Designing a Minibinder for a Halieaceae Protein Tyrosine Phosphatase

The target is a protein tyrosine phosphatase from the bacterial family Halieaceae, and the chain shown may be one domain of it.

Target sequence: MMWFRPELRVLFVCTANVCRSPLAEAMLRHRLRAMGLGRRVQVRSAGTRVGQRGRRPDPRVVKVAGEAGVSLGRIRAAPLVPDMLANSDYVLVMDRGHLSDITVLMGDAPVPESVRLLGEYVSAETAEADIADPYFGHLEGFVEVFSQIDRALDGLVPDLQQRLRGSGLAL

The binder is a helical protein of 79 residues.

Starting sequence: MKRLFDYDEVEDMLDYIESDAEEYDDSTKKAIEKILDELFDLDKELSREELEELGYKHLGDEHPEIYEEFKELLKAAEQ

The site is rich in arginine. It includes the target's helical R29 and R33, a strand bearing V41, Q42 and R44, and loops carrying W3, F4, P6, G38, R39, R53, G54, R56, R74 and R76. All structures and outcomes here reflect a model's prediction of the interface, and none is a laboratory measurement. Each candidate adds mutations to the incumbent, the best design so far, and is compared with it.

The first candidate carries M13V and L73I. Binder M13, in helix 1, only grazes target F4, while L73, in helix 4, rests against it. Computed binding is essentially unchanged. V13 makes no lasting contact and I73 leans on target W3 instead, apparently trading one hydrophobic contact for another. The starting design remains the incumbent.

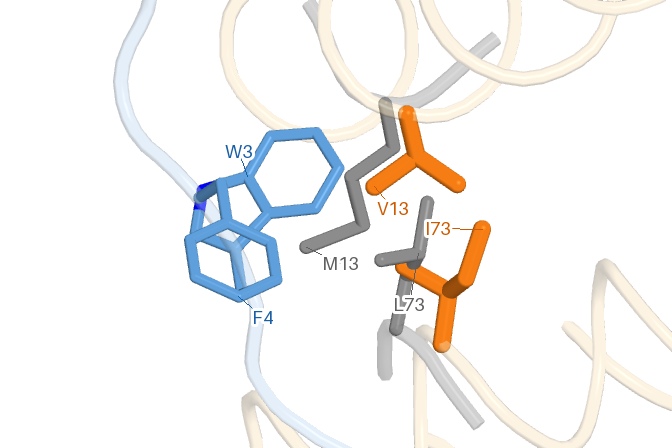
L73I and M13V near target W3 and F4, with old side chains gray, new ones orange and target residues blue. Here and below, any dashes link polar atoms that lie close in one sampled model; the text counts only contacts that most of the models share.

Next come Y7K and F40V. Binder Y7, in helix 1, brushes target R53, R74 and R76, and F40, in helix 2, lies against R53, G54 and R76. Predicted affinity falls sharply, and no reliable bound structure emerges. Valine offers less surface than an aromatic ring, and lysine brings positive charge toward arginines, so either could be responsible.

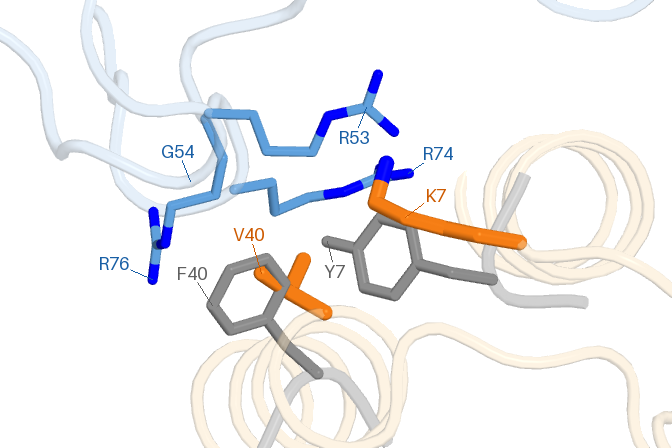
F40V and Y7K with target R53, G54, R74 and R76.

M13F changes the residue that grazes target F4, and A21N changes a binder loop residue resting on target R33. This candidate is expected to be a much weaker binder. The model cannot place it with confidence, and the modest original contacts do not explain so large a loss.

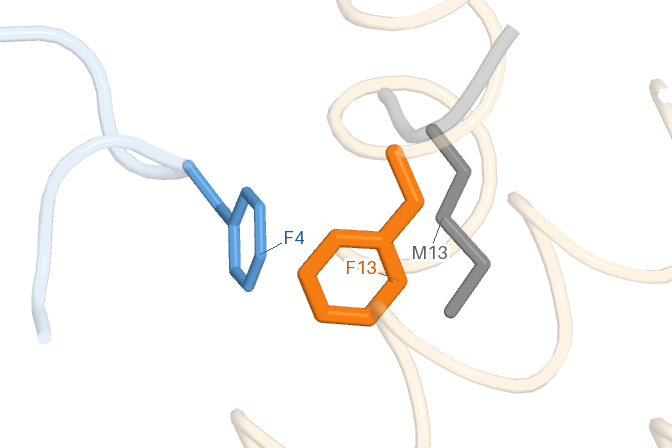
M13F beside target F4.

Y16W and F40Y exchange aromatic rings. Binder Y16, in helix 1, lies against target W3, F4 and R39 and hydrogen bonds to the W3 backbone, while F40 covers R53, G54 and R76. Predicted affinity holds level. W16 keeps F4 and R39 but loses W3, and Y40 keeps G54 and R76. Similar rings seem to preserve enough packing, but the incumbent stays.

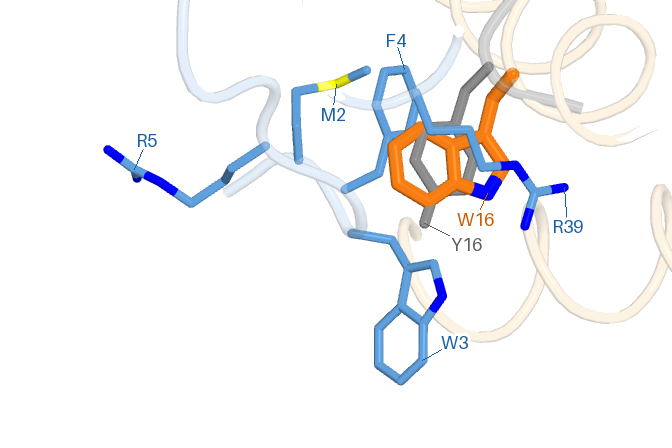
Y16W with target M2, W3, F4, R5 and R39.

Another candidate pairs D12W with L73I. Binder D12, in helix 1, hydrogen bonds to target Q42 and forms a salt bridge with R44, and L73 touches F4. Computed binding goes up, and this becomes the incumbent. The binder shifts, with W12 nestling among target F4, R5, P6, R39, V41 and Q42 and hydrogen bonding to the W3 backbone. I73 meets W3, and binder D8 leaves R53 for R44. The broad indole ring, suited to covering nonpolar and backbone surfaces, is the likelier source of the gain, although neither mutation is tested alone.

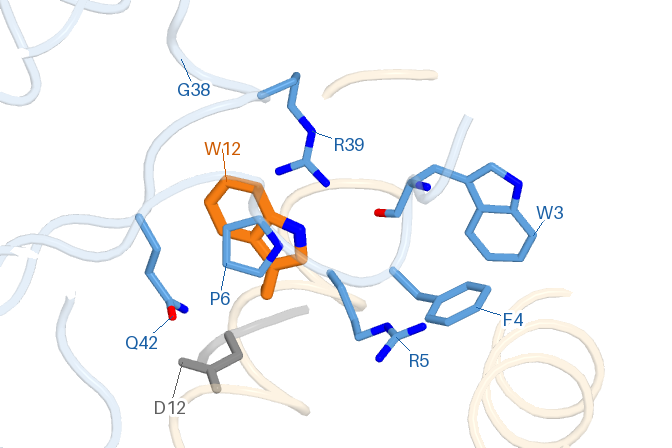
D12W with target W3, F4, R5, P6, G38, R39 and Q42.

E11L and S19N both alter helix 1, where E11 now forms salt bridges with target R44 and R74, and S19 skims R39. The pair is predicted to diminish binding greatly. The binder moves, leaving L11 barely reaching target R53 and N19 against R33, while W12 loses R5 and V41. The lost salt bridges and disturbed tryptophan packing may both contribute.

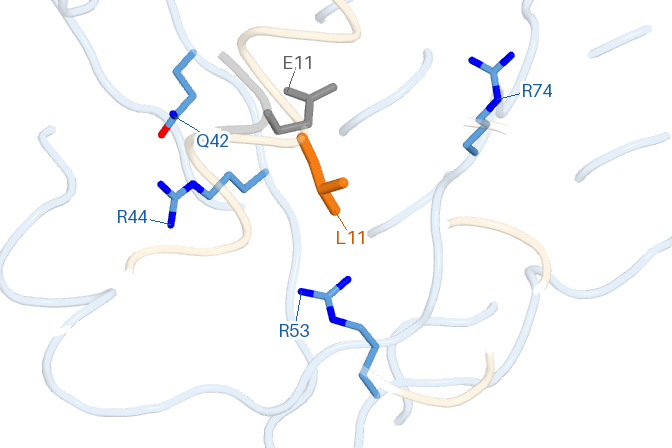
E11L with target Q42, R44, R53 and R74.

W12E replaces the tryptophan lying by target P6 and V41, and D43N replaces a binder loop aspartate paired with target R53. Computed binding goes down steeply. In a shifted arrangement, E12 reaches target W3, R9 and Q42, while N43 has no stable partner. A new salt bridge to R9 apparently cannot repay the loss of both the ring and the R53 pairing.

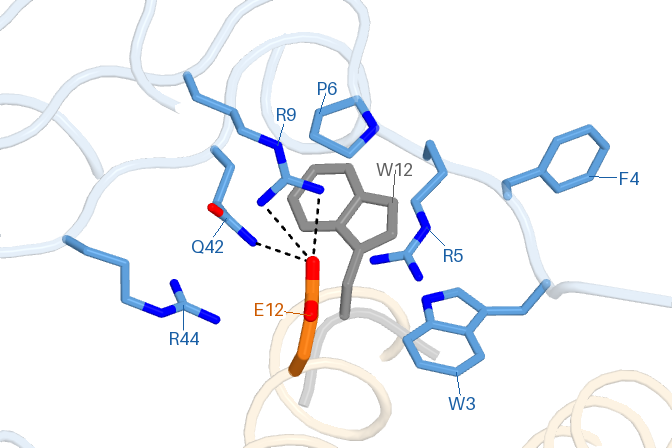
W12E with target W3, F4, R5, P6, R9, Q42 and R44.

In helix 2, K34E changes a residue with no regular target contact, and D37F changes one that forms a salt bridge with target R76. The result is expected to be a far weaker binder, with no dependable placement. Removing the acid beside R76 is a plausible cause, though K34E could also matter.

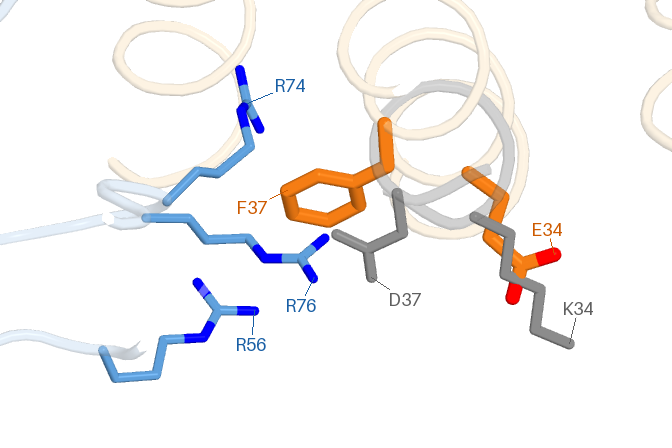
D37F and K34E laid onto the earlier design's pose, with target R56, R74 and R76.

E11L returns alongside F40Y. Binder E11 pairs with target R44 and R74, while F40 contacts R53, G54, R76 and A78. Predicted affinity falls. The binder shifts, L11 again only skims R53, and Y40 settles on R74 and R76. Because F40Y was tolerated in an earlier pairing, and both leucine candidates fare poorly, suspicion rests mainly on E11L.

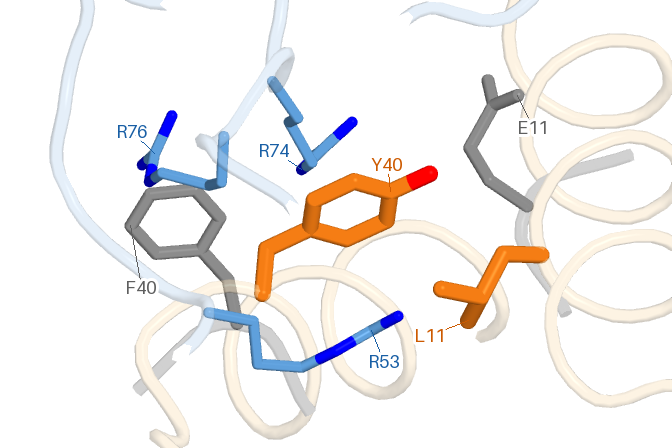
F40Y and E11L with target R53, R74 and R76, the old binder laid onto the new pose.

E11M removes the same salt bridges, and L36Y replaces a helix 2 leucine resting on target R74. Computed binding scarcely moves, so the incumbent stands. M11 lies along target R44, Y36 both touches and hydrogen bonds to R74, and binder D15 gains a salt bridge to R44. Position 11 therefore seems able to do without a charge, at least when other contacts engage these arginines.

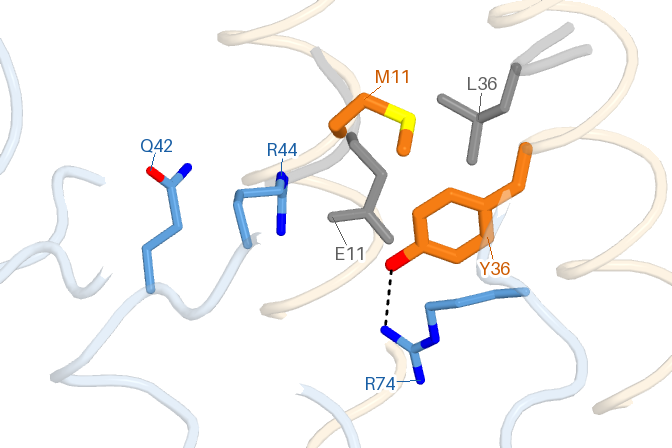
E11M and L36Y with target Q42, R44 and R74.

W12E is now combined with D37A, changing the ring beside target P6 and V41 and the acid paired with target R76. Predicted affinity falls a long way. The binder shifts, E12 bridges to target R9, and A37 hardly reaches R76. Both mutations strip away contacts, so their shares of the loss cannot be separated.

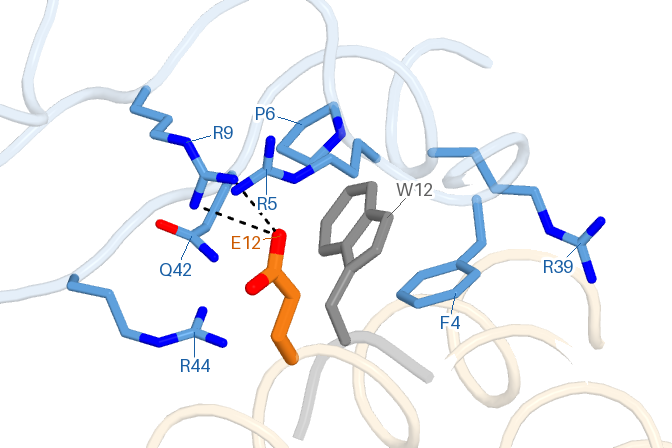
W12E with target F4, R5, P6, R9, R39, Q42 and R44.

F40D and D41Q alter neighbors in helix 2. F40 covers the target surface around R53, G54 and R76, and D41 forms a salt bridge with R76. Together they are predicted to diminish binding severely, and no trustworthy complex forms. Although aspartate complements arginine in charge, it probably cannot replace the ring's packing, and the D41 charge is lost as well.

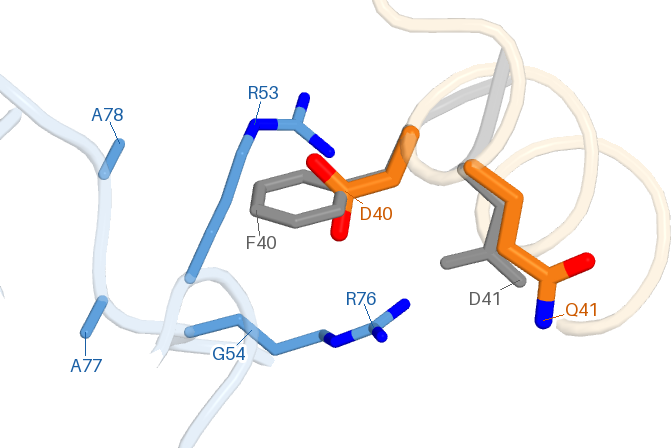
F40D and D41Q laid onto the earlier design's pose, with target R53, G54, R76, A77 and A78.

E11N and D15W replace acids in helix 1. Both form salt bridges with target R74, and E11 also pairs with R44. The combination is predicted to boost binding and becomes the incumbent. N11 hydrogen bonds to R74, while W15 lies against target R29, R33 and R74 and hydrogen bonds to the G38 backbone. Arginine's flat, charged tip and long aliphatic stem both suit an aromatic partner, which may explain the gain, but the credit belongs to the pair.

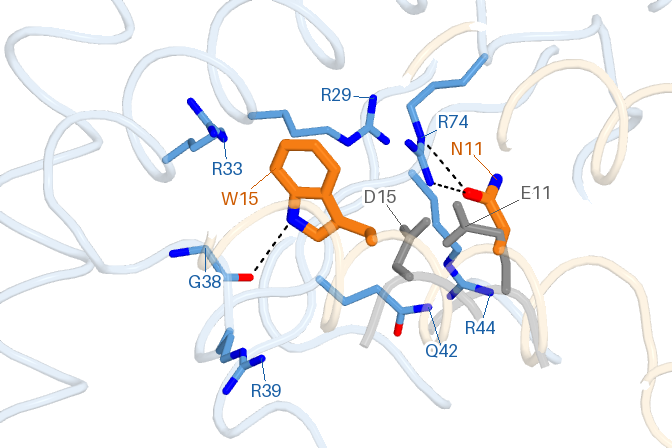
D15W and E11N with target R29, R33, G38, R39, Q42, R44 and R74.

N11V and W12V place valines side by side. Binder N11 hydrogen bonds to target R74, and W12 now bonds to the F4 backbone while touching P6, R39, V41 and Q42. Computed binding goes down drastically, and the binder's position becomes uncertain. Valine has no side-chain hydrogen bonding, covers little surface and favors helices poorly, any of which could contribute.

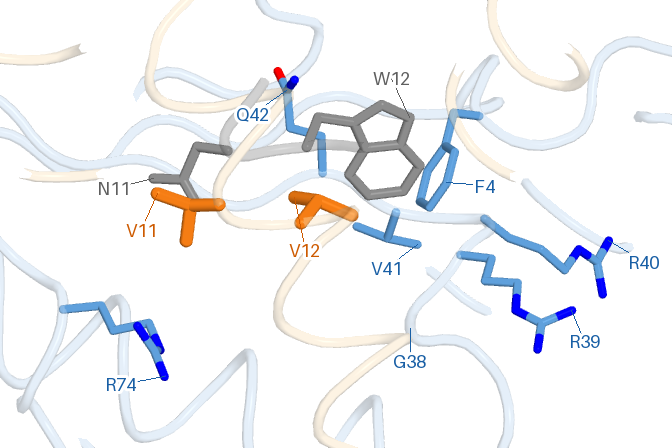
W12V and N11V with target F4, G38, R39, R40, V41, Q42 and R74.

E18D shortens a helix 1 acid paired with target R74, and Q79F changes the binder's terminal residue, which brushes target M1. This is expected to be a weaker binder. D18 keeps the salt bridge and F79 only skims target M2, but binder W15 loses contact with R33. That lost packing may matter, though the contacts give no firm explanation.

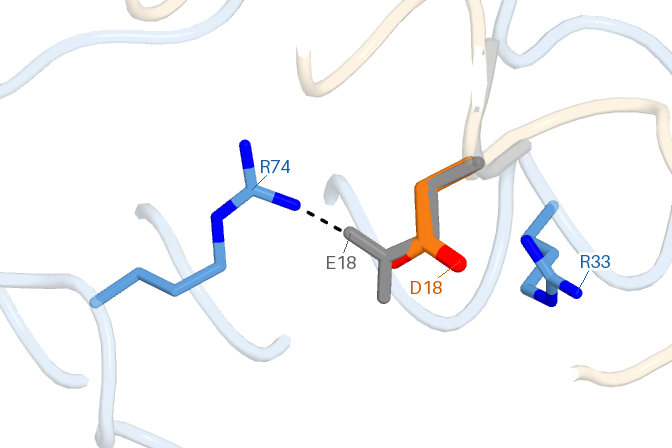
E18D with target R33 and R74.

W12D restores the original aspartate in place of the ring by target P6 and V41, and D20G removes a helix 1 acid paired with target R39. Predicted affinity falls heavily. D12 again engages Q42 and R44, G20 hardly touches R39, and binder D8, D41 and D43 lose their salt bridges. Losing the indole is a likely cause, perhaps compounded by glycine loosening the helix.

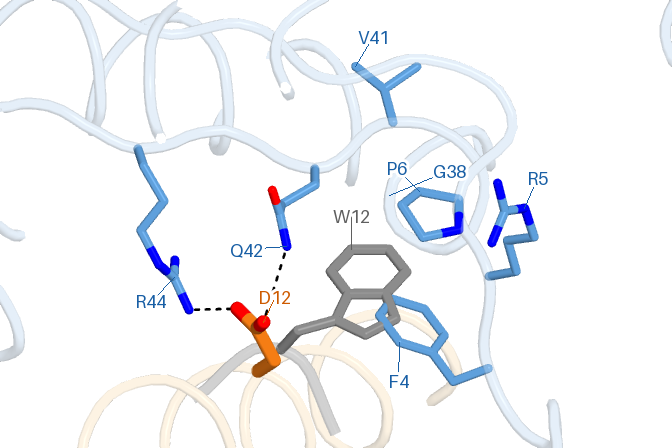
W12D with target F4, R5, P6, G38, V41, Q42 and R44.

The best design overall carries E11N, D12W, D15W and L73I. It is expected to be a much stronger binder than the starting design, and its interface is modelled with confidence.

Final sequence: MKRLFDYDEVNWMLWYIESDAEEYDDSTKKAIEKILDELFDLDKELSREELEELGYKHLGDEHPEIYEEFKEILKAAEQ

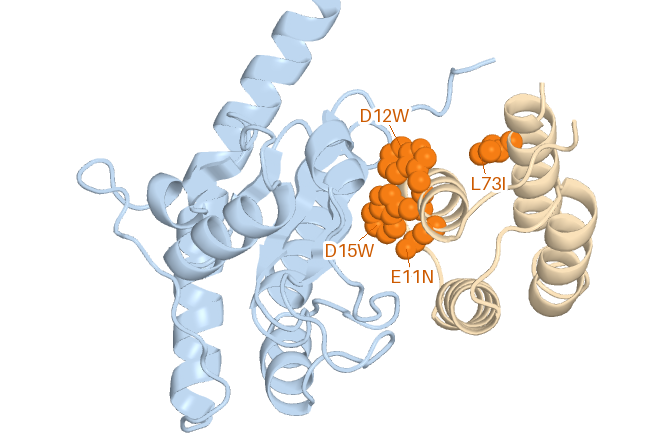
The final complex, with the target pale blue, the binder pale orange and side chains that differ from the start as orange spheres.

For this target, the predictions favor aromatic packing surrounded by acids. On helix 1, they favor tryptophan at 12 against target P6, R39, V41 and Q42, tryptophan at 15 among R29, R33 and R74, and an aromatic ring at 16 beside F4. Asparagine at 11, which accompanies W15, supplies hydrogen bonding to R74. Helix 2 is best left with an aromatic ring at 40, over target G54 and R76, and helix 4 with a hydrophobic residue at 73 near W3 and F4. The acids worth keeping are binder D20 for target R39, D37 and D41 for R76, and D43 for R53.

Since every mutation is tested in a pair, the cautions are inferences. The predictions argue against small or acidic residues at 12 and 40, leucine or valine at 11, and removal of the surrounding acids. Even on a surface this rich in arginine, they do not favor negative charge everywhere.